Antibody Fv variants against a viral DNA polymerase I

The target is a viral DNA polymerase I, possibly a single domain, whose residues appear without a prefix: MTIQTNVLNLTENEKKSGFQILETLEKGHFRDTLEDAINGGKMSDAERQTLRCVLNNIADTQPSLFKVHNDFIFALMVFSGI

The starting Fv has heavy (H:) and light (L:) chains, each numbered sequentially: VH: QVQLQESGPGLVKPSETLSLTCTVSGFSVSGDFWHWVRQAPGKGLEWLGVITSSGRTYYNTPFTSRLTISVDTSKNQFSLKLSSVTAADTAVYYCAYMEGLYLDHWGQGTLVTVSS VL: EIVLTQSPDFQSVTPKEKVTITCRASQSLLSFLHWYQQKPDQSPKLLIKHAKKLESGIPSRFSGSGSGTDFTLTINSLEAEDAATYYCQQSMVLLLTFGQGTKLEIK

Folding the sequences together gives this model.
């Protein structure tokens, strides 16, 4: 983590994976927060916590996405855990 | 089925560079997440670092100045270099592959002894 | 860095007994805690992923529980082949960390 960035920086492939995961989420706070993050939104500490909860929800309900989209999942884990 | 095999010298002199290679079979090394973990004799597991599908590397804090992890796609291998070794670097070194944020594929491990 | 502290460090147990091993984290992991078994002179083997999910091919006598900071690995009816060292590992944050290990011996 750099102190000077609160933005999830993604490669184009990671962003494509992120949007594919986004399409699997129900409308609501989790989806809105993830979408903002993928689109380069600045993330507060509370929003980082929300992203960790998104990861936990995916691990619990859709674990196959961890294998299929492992590039995005790892990027999100690194970002949200800082 | 993914198989991982470590190879390299079993004996390295202090101050030299420890160099290991992990050969991957049954799966392509490109586009995935490759880890190194070590275990000193009689001790626990210590995560060293990872190279990601985008080629980014993350190293455990004590190793940031000494550790290099790289990929050679033409040989379907990834490698570890640890510079300026001491006796404290004597360990079994494992390569590992991460699916779903856990390490479910491990090599057999190779002992590297650092002897003055 | 997230520190994982296992308990006990060592336990000598009788076959058929129930064994519990704990892992306590210095901060919340949600469910990003995994358990490995390592037999002498072998590589670690994944047993439990995401606190509770049994890895394919692992006997049902193994189970995991907990969330947050306190996690437990349970072996319901110990078999002689379960003599090994057990490690927890967190994937909540990079850098990945392991617990110090719990060694089980069979009497």
């Amino acid at each position: 983590m750099t102190i000077q960035t609160n933005v999830l920086n993604l490669t184009e492939n990671e962003k494509k994976s992120g949007f594919q995961i986004l399409e699997t989420l129900e409308k609501g706070h989790f989806r809105d927060t993830l979408e903002d993050a993928i689109n380069g939104g600045k993330m507060s500490d509370a929003e980082r916590q929300t992203l960790r909860c998104v990861l936990n929800n995916i691990a619990d309900t859709q674990p196959s996405l961890f294998k299929v989209h492992n590039d995005f999942i790892f990027a999100l884990m690194v970002f949200s855990g800082i | 089925q993914v198989q991982l095999q470590e190879s390299g010298p079993g004996l390295v002199k202090p101050s030299e560079t420890l160099s290991l290679t992990c050969t991957v079979s049954g799966f392509s090394v490109s586009g995935d997440f490759w880890h190194w973990v070590r275990q000193a004799p009689g001790k626990g597991l210590e995560w060293l670092g990872v190279i990601t599908s985008s080629g980014r590397t993350y190293y455990n804090t004590p190793f940031t100045s000494r550790l290099t992890i790289s990929v050679d796609t033409s040989k379907n291998q990834f490698s570890l270099k640890l510079s300026s070794v001491t006796a404290a670097d004597t360990a079994v070194y494992y390569c590992a592959y991460m699916e779903g944020l856990y390490l479910d594929h491990w090599g057999q491990g190779t002992l590297v002894t650092v002897s003055s | 860095e997230i520190v994982l502290t296992q308990s006990p460090d060592f336990q000598s147990v009788t076959p058929k007994e129930k064994v519990t091993i704990t892992c306590r984290a210095s901060q919340s992991l949600l469910s990003f805690l995994h358990w490995y078994q390592q037999k002498p002179d072998q590589s670690p083997k994944l047993l439990i992923k995401h606190a509770k999910k049994l890895e394919s091919g692992i006997p049902s006598r193994f189970s995991g529980s907990g969330s947050g900071t306190d996690f437990t690995l349970t072996i319901n009816s110990l078999e002689a082949e379960d003599a090994a060292t057990y490690y927890c590992q967190q994937s909540m944050v990079l850098l990945l960390t392991f617990g110090q290990g719990t060694k089980l011996e069979i009497k």

All structures and binding changes here are computed predictions, not measurements.

Q: Which way does predicted affinity move with H:Y58F and H:L101I?

A: Downward, so the starting design remains the parent, the best design so far. There, H:Y58 rests against F74 and V78, and H:L101 against F66, I73 and M77. The candidate cannot be placed reliably on the target, and neither mutation can be blamed separately.

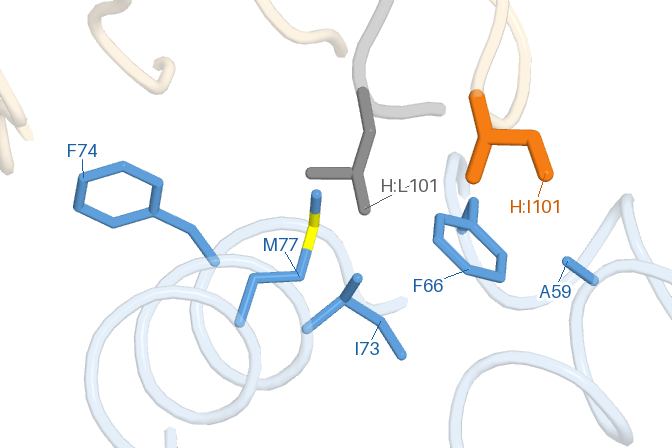
H:L101I near F66, I73, F74 and M77, with the old side chain gray, the new one orange and target residues blue. The close-ups each come from a single predicted structure, whose polar contacts are dashed; the discussion ignores those that don't recur across predictions.

Q: Is the candidate with L:H50Y and L:V93S expected to keep, gain or lose binding?

A: It is likely to keep it, and the parent stays. L:Y50 retains the contact with A59 and adds F66, while L:S93 touches G81 as valine does. Elsewhere, a hydrogen bond to N70 appears and one to A59 disappears, so gains and losses may cancel.

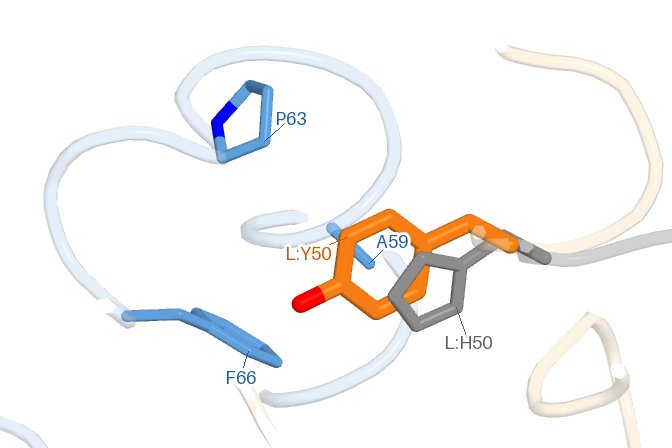
L:H50Y beside A59, P63 and F66.

Q: Should I expect H:F33R to boost binding?

A: No, expect little change, and the mutation is not kept. In CDR-H1, H:F33 lies against N70, D71 and F74. Arginine gives up D71 but keeps the others and hydrogen-bonds to N70, apparently an even trade.

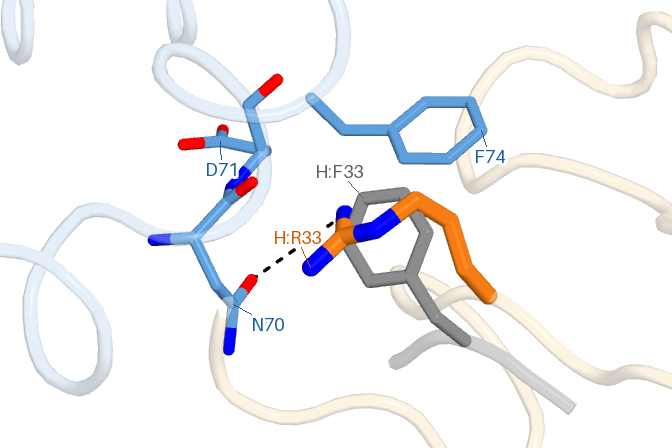
H:F33R beside N70, D71 and F74.

Q: Does the candidate with L:L30D and L:S31T retain, exceed or fall short of the parent's predicted binding?

A: It falls short. In the parent's CDR-L1, L:L30 leans on R52 and N56, and L:S31 hydrogen-bonds to N56. Aspartate could in principle pair with R52, but no dependable binding arrangement emerges to show what either mutation does.

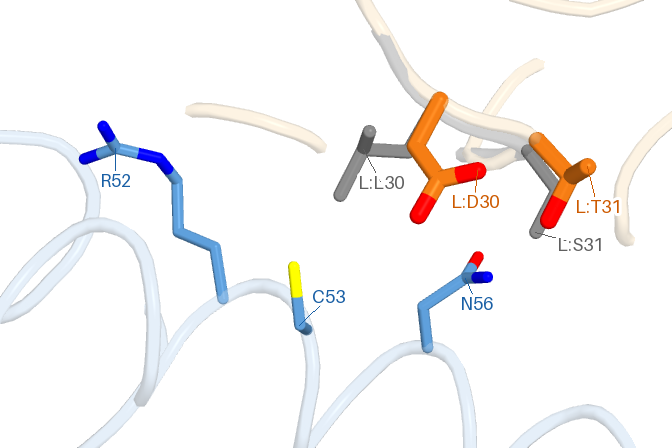
L:L30D and L:S31T laid onto the parent's pose, near R52, C53 and N56.

Q: Does L:L94Y sacrifice binding strength?

A: Yes, a large loss is predicted. In CDR-L3, L:L94 meets the hydrophobic F74 and V78. Tyrosine may be too bulky for this spot, though the candidate's placement is too uncertain to confirm that.

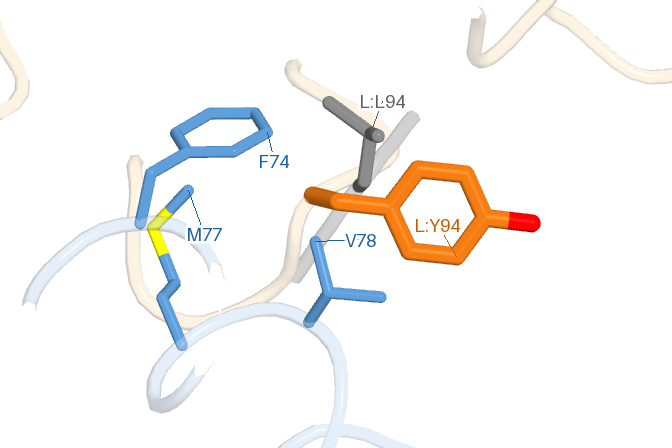
L:L94Y beside F74, M77 and V78.

Q: In which direction do L:S31R and L:V93A move the modelled affinity?

A: Upward, and this candidate becomes the parent. L:R31 keeps serine's hydrogen bonds to N56, adds one to that residue's backbone, lies along N56, A59 and D60, and forms a salt bridge with D60. L:A93 still touches G81 and adds I82. A long, positive side chain seems well suited to reaching the acidic D60, but this pair alone cannot apportion the credit.

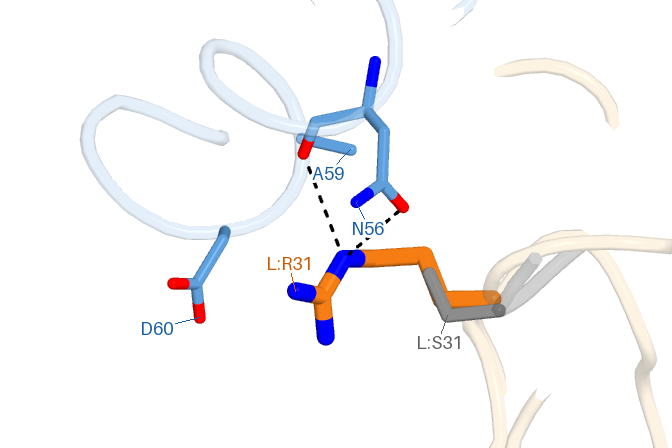
L:S31R beside N56, A59 and D60.

Q: Could you tell me whether L:L30I is expected to keep, gain or lose binding?

A: It is likely to lose a great deal. Leucine contacts R52 and N56, whereas the isoleucine candidate has no trustworthy modelled complex. The two residues are equal in size, so branching next to the backbone may be the difficulty.

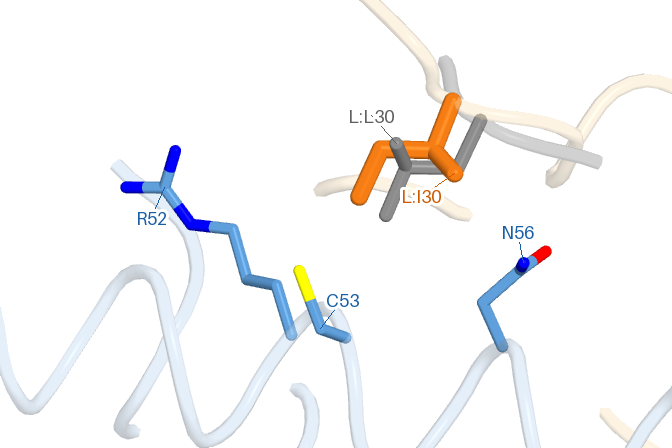
L:L30I beside R52, C53 and N56.

Q: Should I expect a boost from H:F33G with L:L94G?

A: No, expect a steep decline. H:F33 covers N70, D71 and F74, and L:L94 covers F74, M77 and V78, but the glycines only graze N70 and M77, respectively. Hydrogen bonds from H:D32 and H:M98 to N70 also vanish. Removing both side chains probably leaves the hydrophobic patch poorly covered.

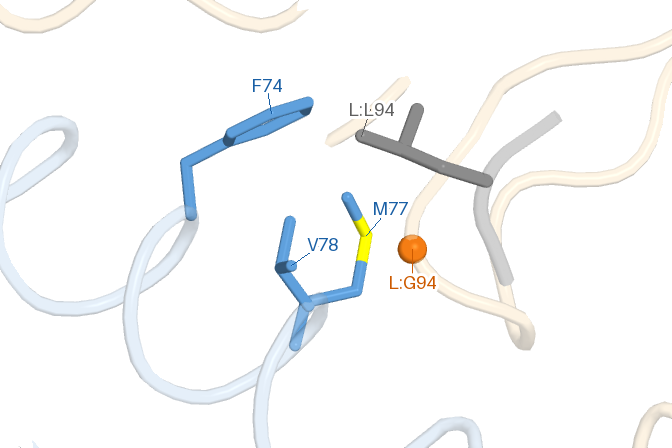
L:L94G beside F74, M77 and V78.

Q: With H:M98L and L:R31K, does computed binding match, exceed or fall short of the parent's?

A: It falls far short. In CDR-H3, H:M98 touches F74 and bonds to N70 through its backbone, while L:R31 engages N56, A59 and D60. Lysine keeps the charge but lacks arginine's broad hydrogen-bonding group. That may matter, but the candidate has no reliable structure and either mutation could be responsible.

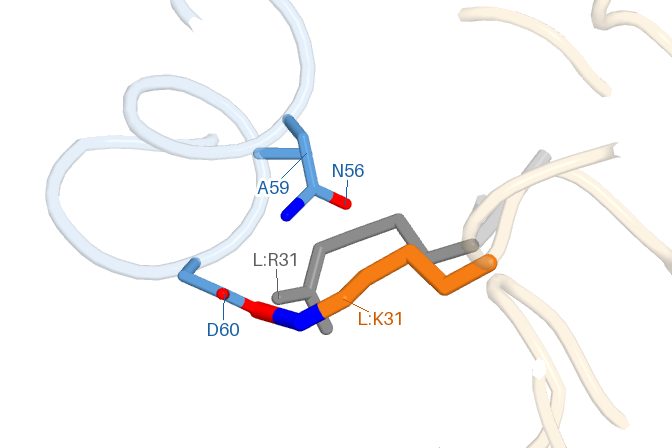
L:R31K beside N56, A59 and D60.

Q: Does L:Q27W cost binding strength?

A: Yes, predicted strength drops. Glutamine and tryptophan both touch I82 from this CDR-L1 position, so the contacts do not explain the loss.

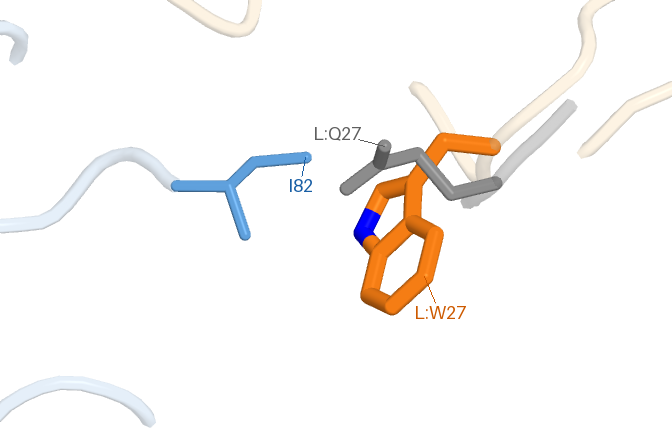
L:Q27W beside I82.

Q: Where does predicted affinity go with H:L101D?

A: Downward. From CDR-H3, H:L101 nestles against F66, I73, F74 and M77, while aspartate reaches only F66. A short, charged side chain probably covers less of this oily surface and pays a penalty for shedding water.

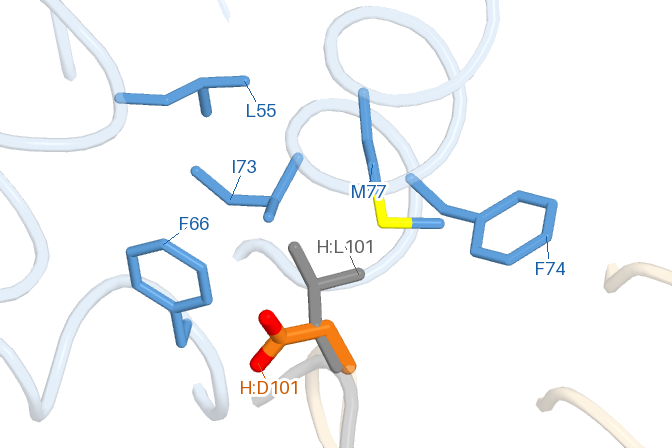
H:L101D beside L55, F66, I73, F74 and M77.

Q: Is the L:S91V candidate expected to keep, gain or lose binding?

A: It is likely to lose binding. Either residue merely brushes M77 from CDR-L3, so the effect may be indirect: L:R31 loses its hydrogen bond to the N56 backbone, and L:Q27 leaves I82.

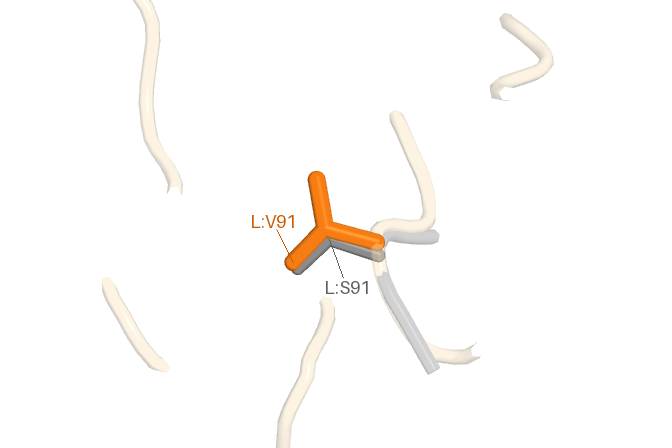
L:S91V, with no target residue near enough to draw.

Q: Should I expect L:R31S to boost binding?

A: No, expect a large decline. Serine retains a hydrogen bond to N56 but gives up the D60 salt bridge and the rest of arginine's network. Because L:A93 stays in place, this candidate isolates arginine and points to it as the source of the earlier gain.

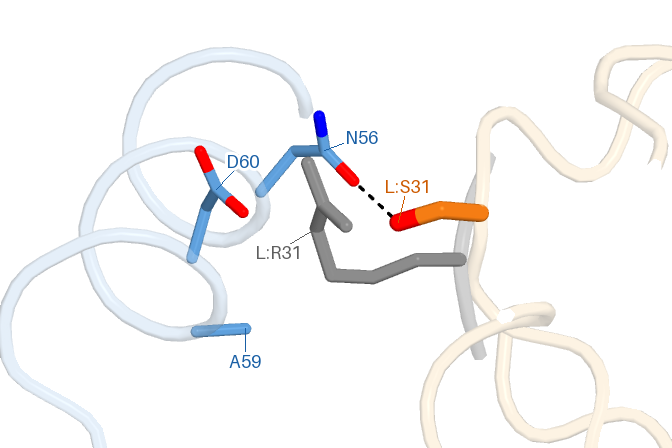
L:R31S beside N56, A59 and D60.

Q: Does the candidate with H:F33S and L:R31Y retain, exceed or fall short of the parent's predicted binding?

A: It falls short by a wide margin, with no convincing fit to the target. Serine probably cannot cover N70, D71 and F74 as H:F33 does, and tyrosine lacks the charge that pairs L:R31 with D60. Their separate contributions are unknown.

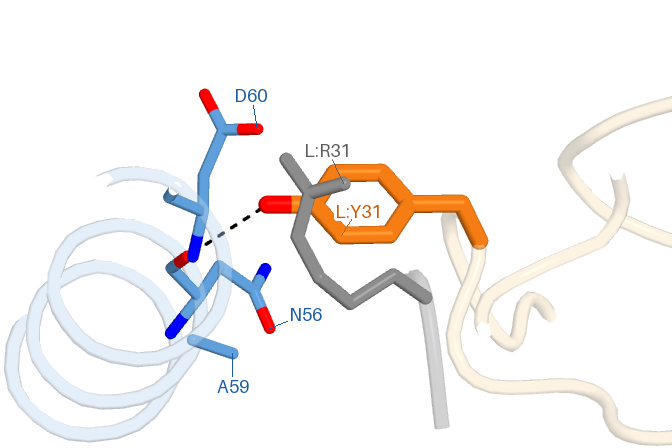
L:R31Y beside N56, A59 and D60.

Q: Does L:L95P sacrifice binding strength?

A: No, predicted strength improves, and this candidate becomes the parent. Neither residue makes lasting contact with the target. Elsewhere, H:R56 gains a hydrogen bond to the N9 backbone while H:D32 loses one to N70, so the contacts offer no clear explanation. Proline may steady CDR-L3 next to L:L94.

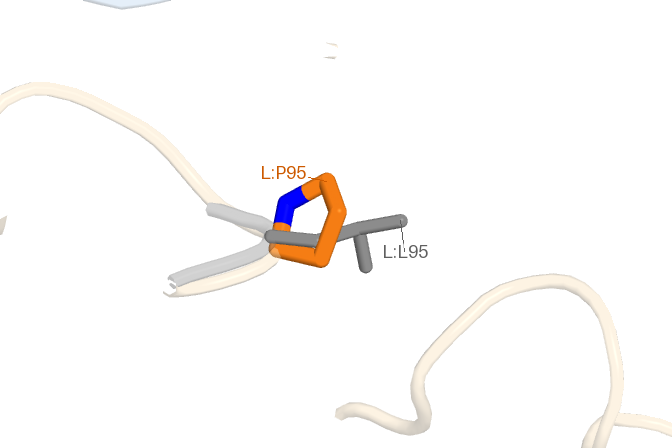
L:L95P, with no target residue within drawing range.

Q: Which way does computed affinity move with H:F33L?

A: Upward, and the mutation joins the parent. Leucine keeps N70 and F74 but no longer touches D71. H:V50 now meets F74, and H:D32 regains its bond to N70, although it sits near the like-charged D71. A smaller hydrophobic side chain may let its neighbors settle closer.

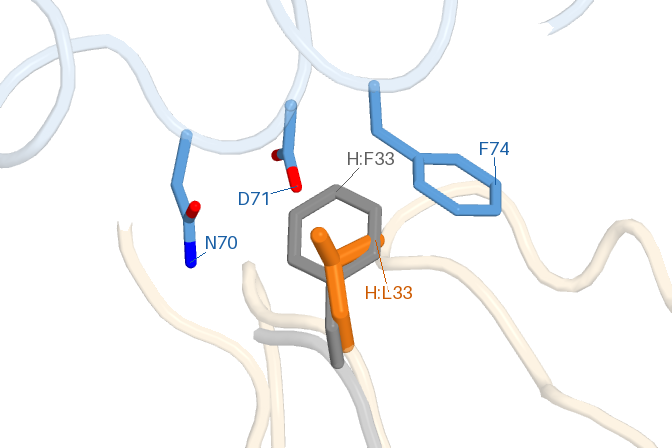
H:F33L beside N70, D71 and F74.

Q: Would L:K53W be expected to keep, gain or lose binding?

A: It is likely to lose binding. In CDR-L2, tryptophan preserves lysine's hydrogen bond to the A59 backbone and adds contact with P63. However, L:R31 and L:F32 both lose A59, and L:R31 loses its bond to the N56 backbone, suggesting that the large ring disturbs CDR-L1.

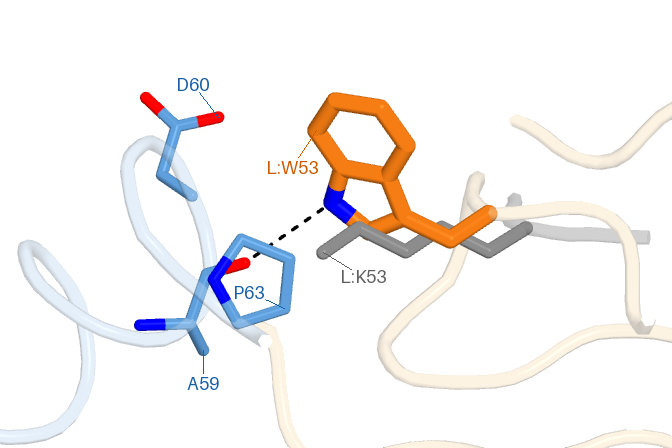
L:K53W beside A59, D60 and P63.

The best design overall carries H:F33L, L:S31R, L:V93A and L:L95P. Its interface is modelled with confidence, and it is predicted to bind far better than the start.

Its sequence is: VH: QVQLQESGPGLVKPSETLSLTCTVSGFSVSGDLWHWVRQAPGKGLEWLGVITSSGRTYYNTPFTSRLTISVDTSKNQFSLKLSSVTAADTAVYYCAYMEGLYLDHWGQGTLVTVSS VL: EIVLTQSPDFQSVTPKEKVTITCRASQSLLRFLHWYQQKPDQSPKLLIKHAKKLESGIPSRFSGSGSGTDFTLTINSLEAEDAATYYCQQSMALPLTFGQGTKLEIK

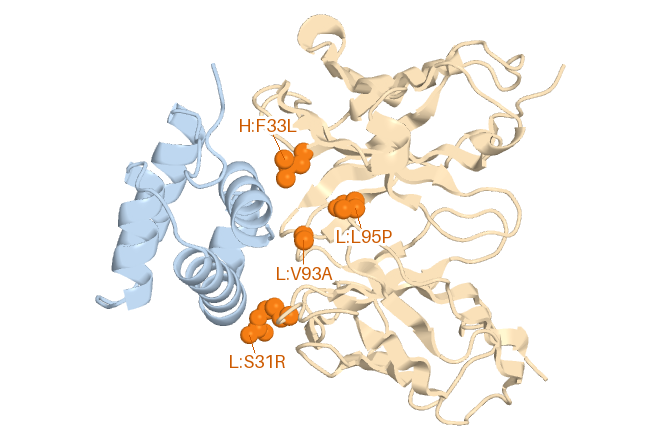
The final complex, with the target pale blue, the binder pale orange and side chains that differ from the start as orange spheres.

The predictions favor hydrophobic cover for F66, I73, F74, M77 and V78, supplied by H:L33, H:L101 and L:L94 alongside H:Y58 and H:M98. They also favor arginine at L:31, where it spans N56 to D60, with leucine at L:30 and proline at the non-contacting L:95. Salt bridges from H:E99 to K67 and H:R56 to E14 add to the modelled interface, though no mutation tests them.

The same predictions argue against aspartate at H:101, serine at L:31, tyrosine at L:94, branching next to the backbone at L:30 or L:91, and tryptophan at L:27 or L:53. They also disfavor cutting H:33 and L:94 down to glycine together, and prefer medium-sized hydrophobic side chains at both.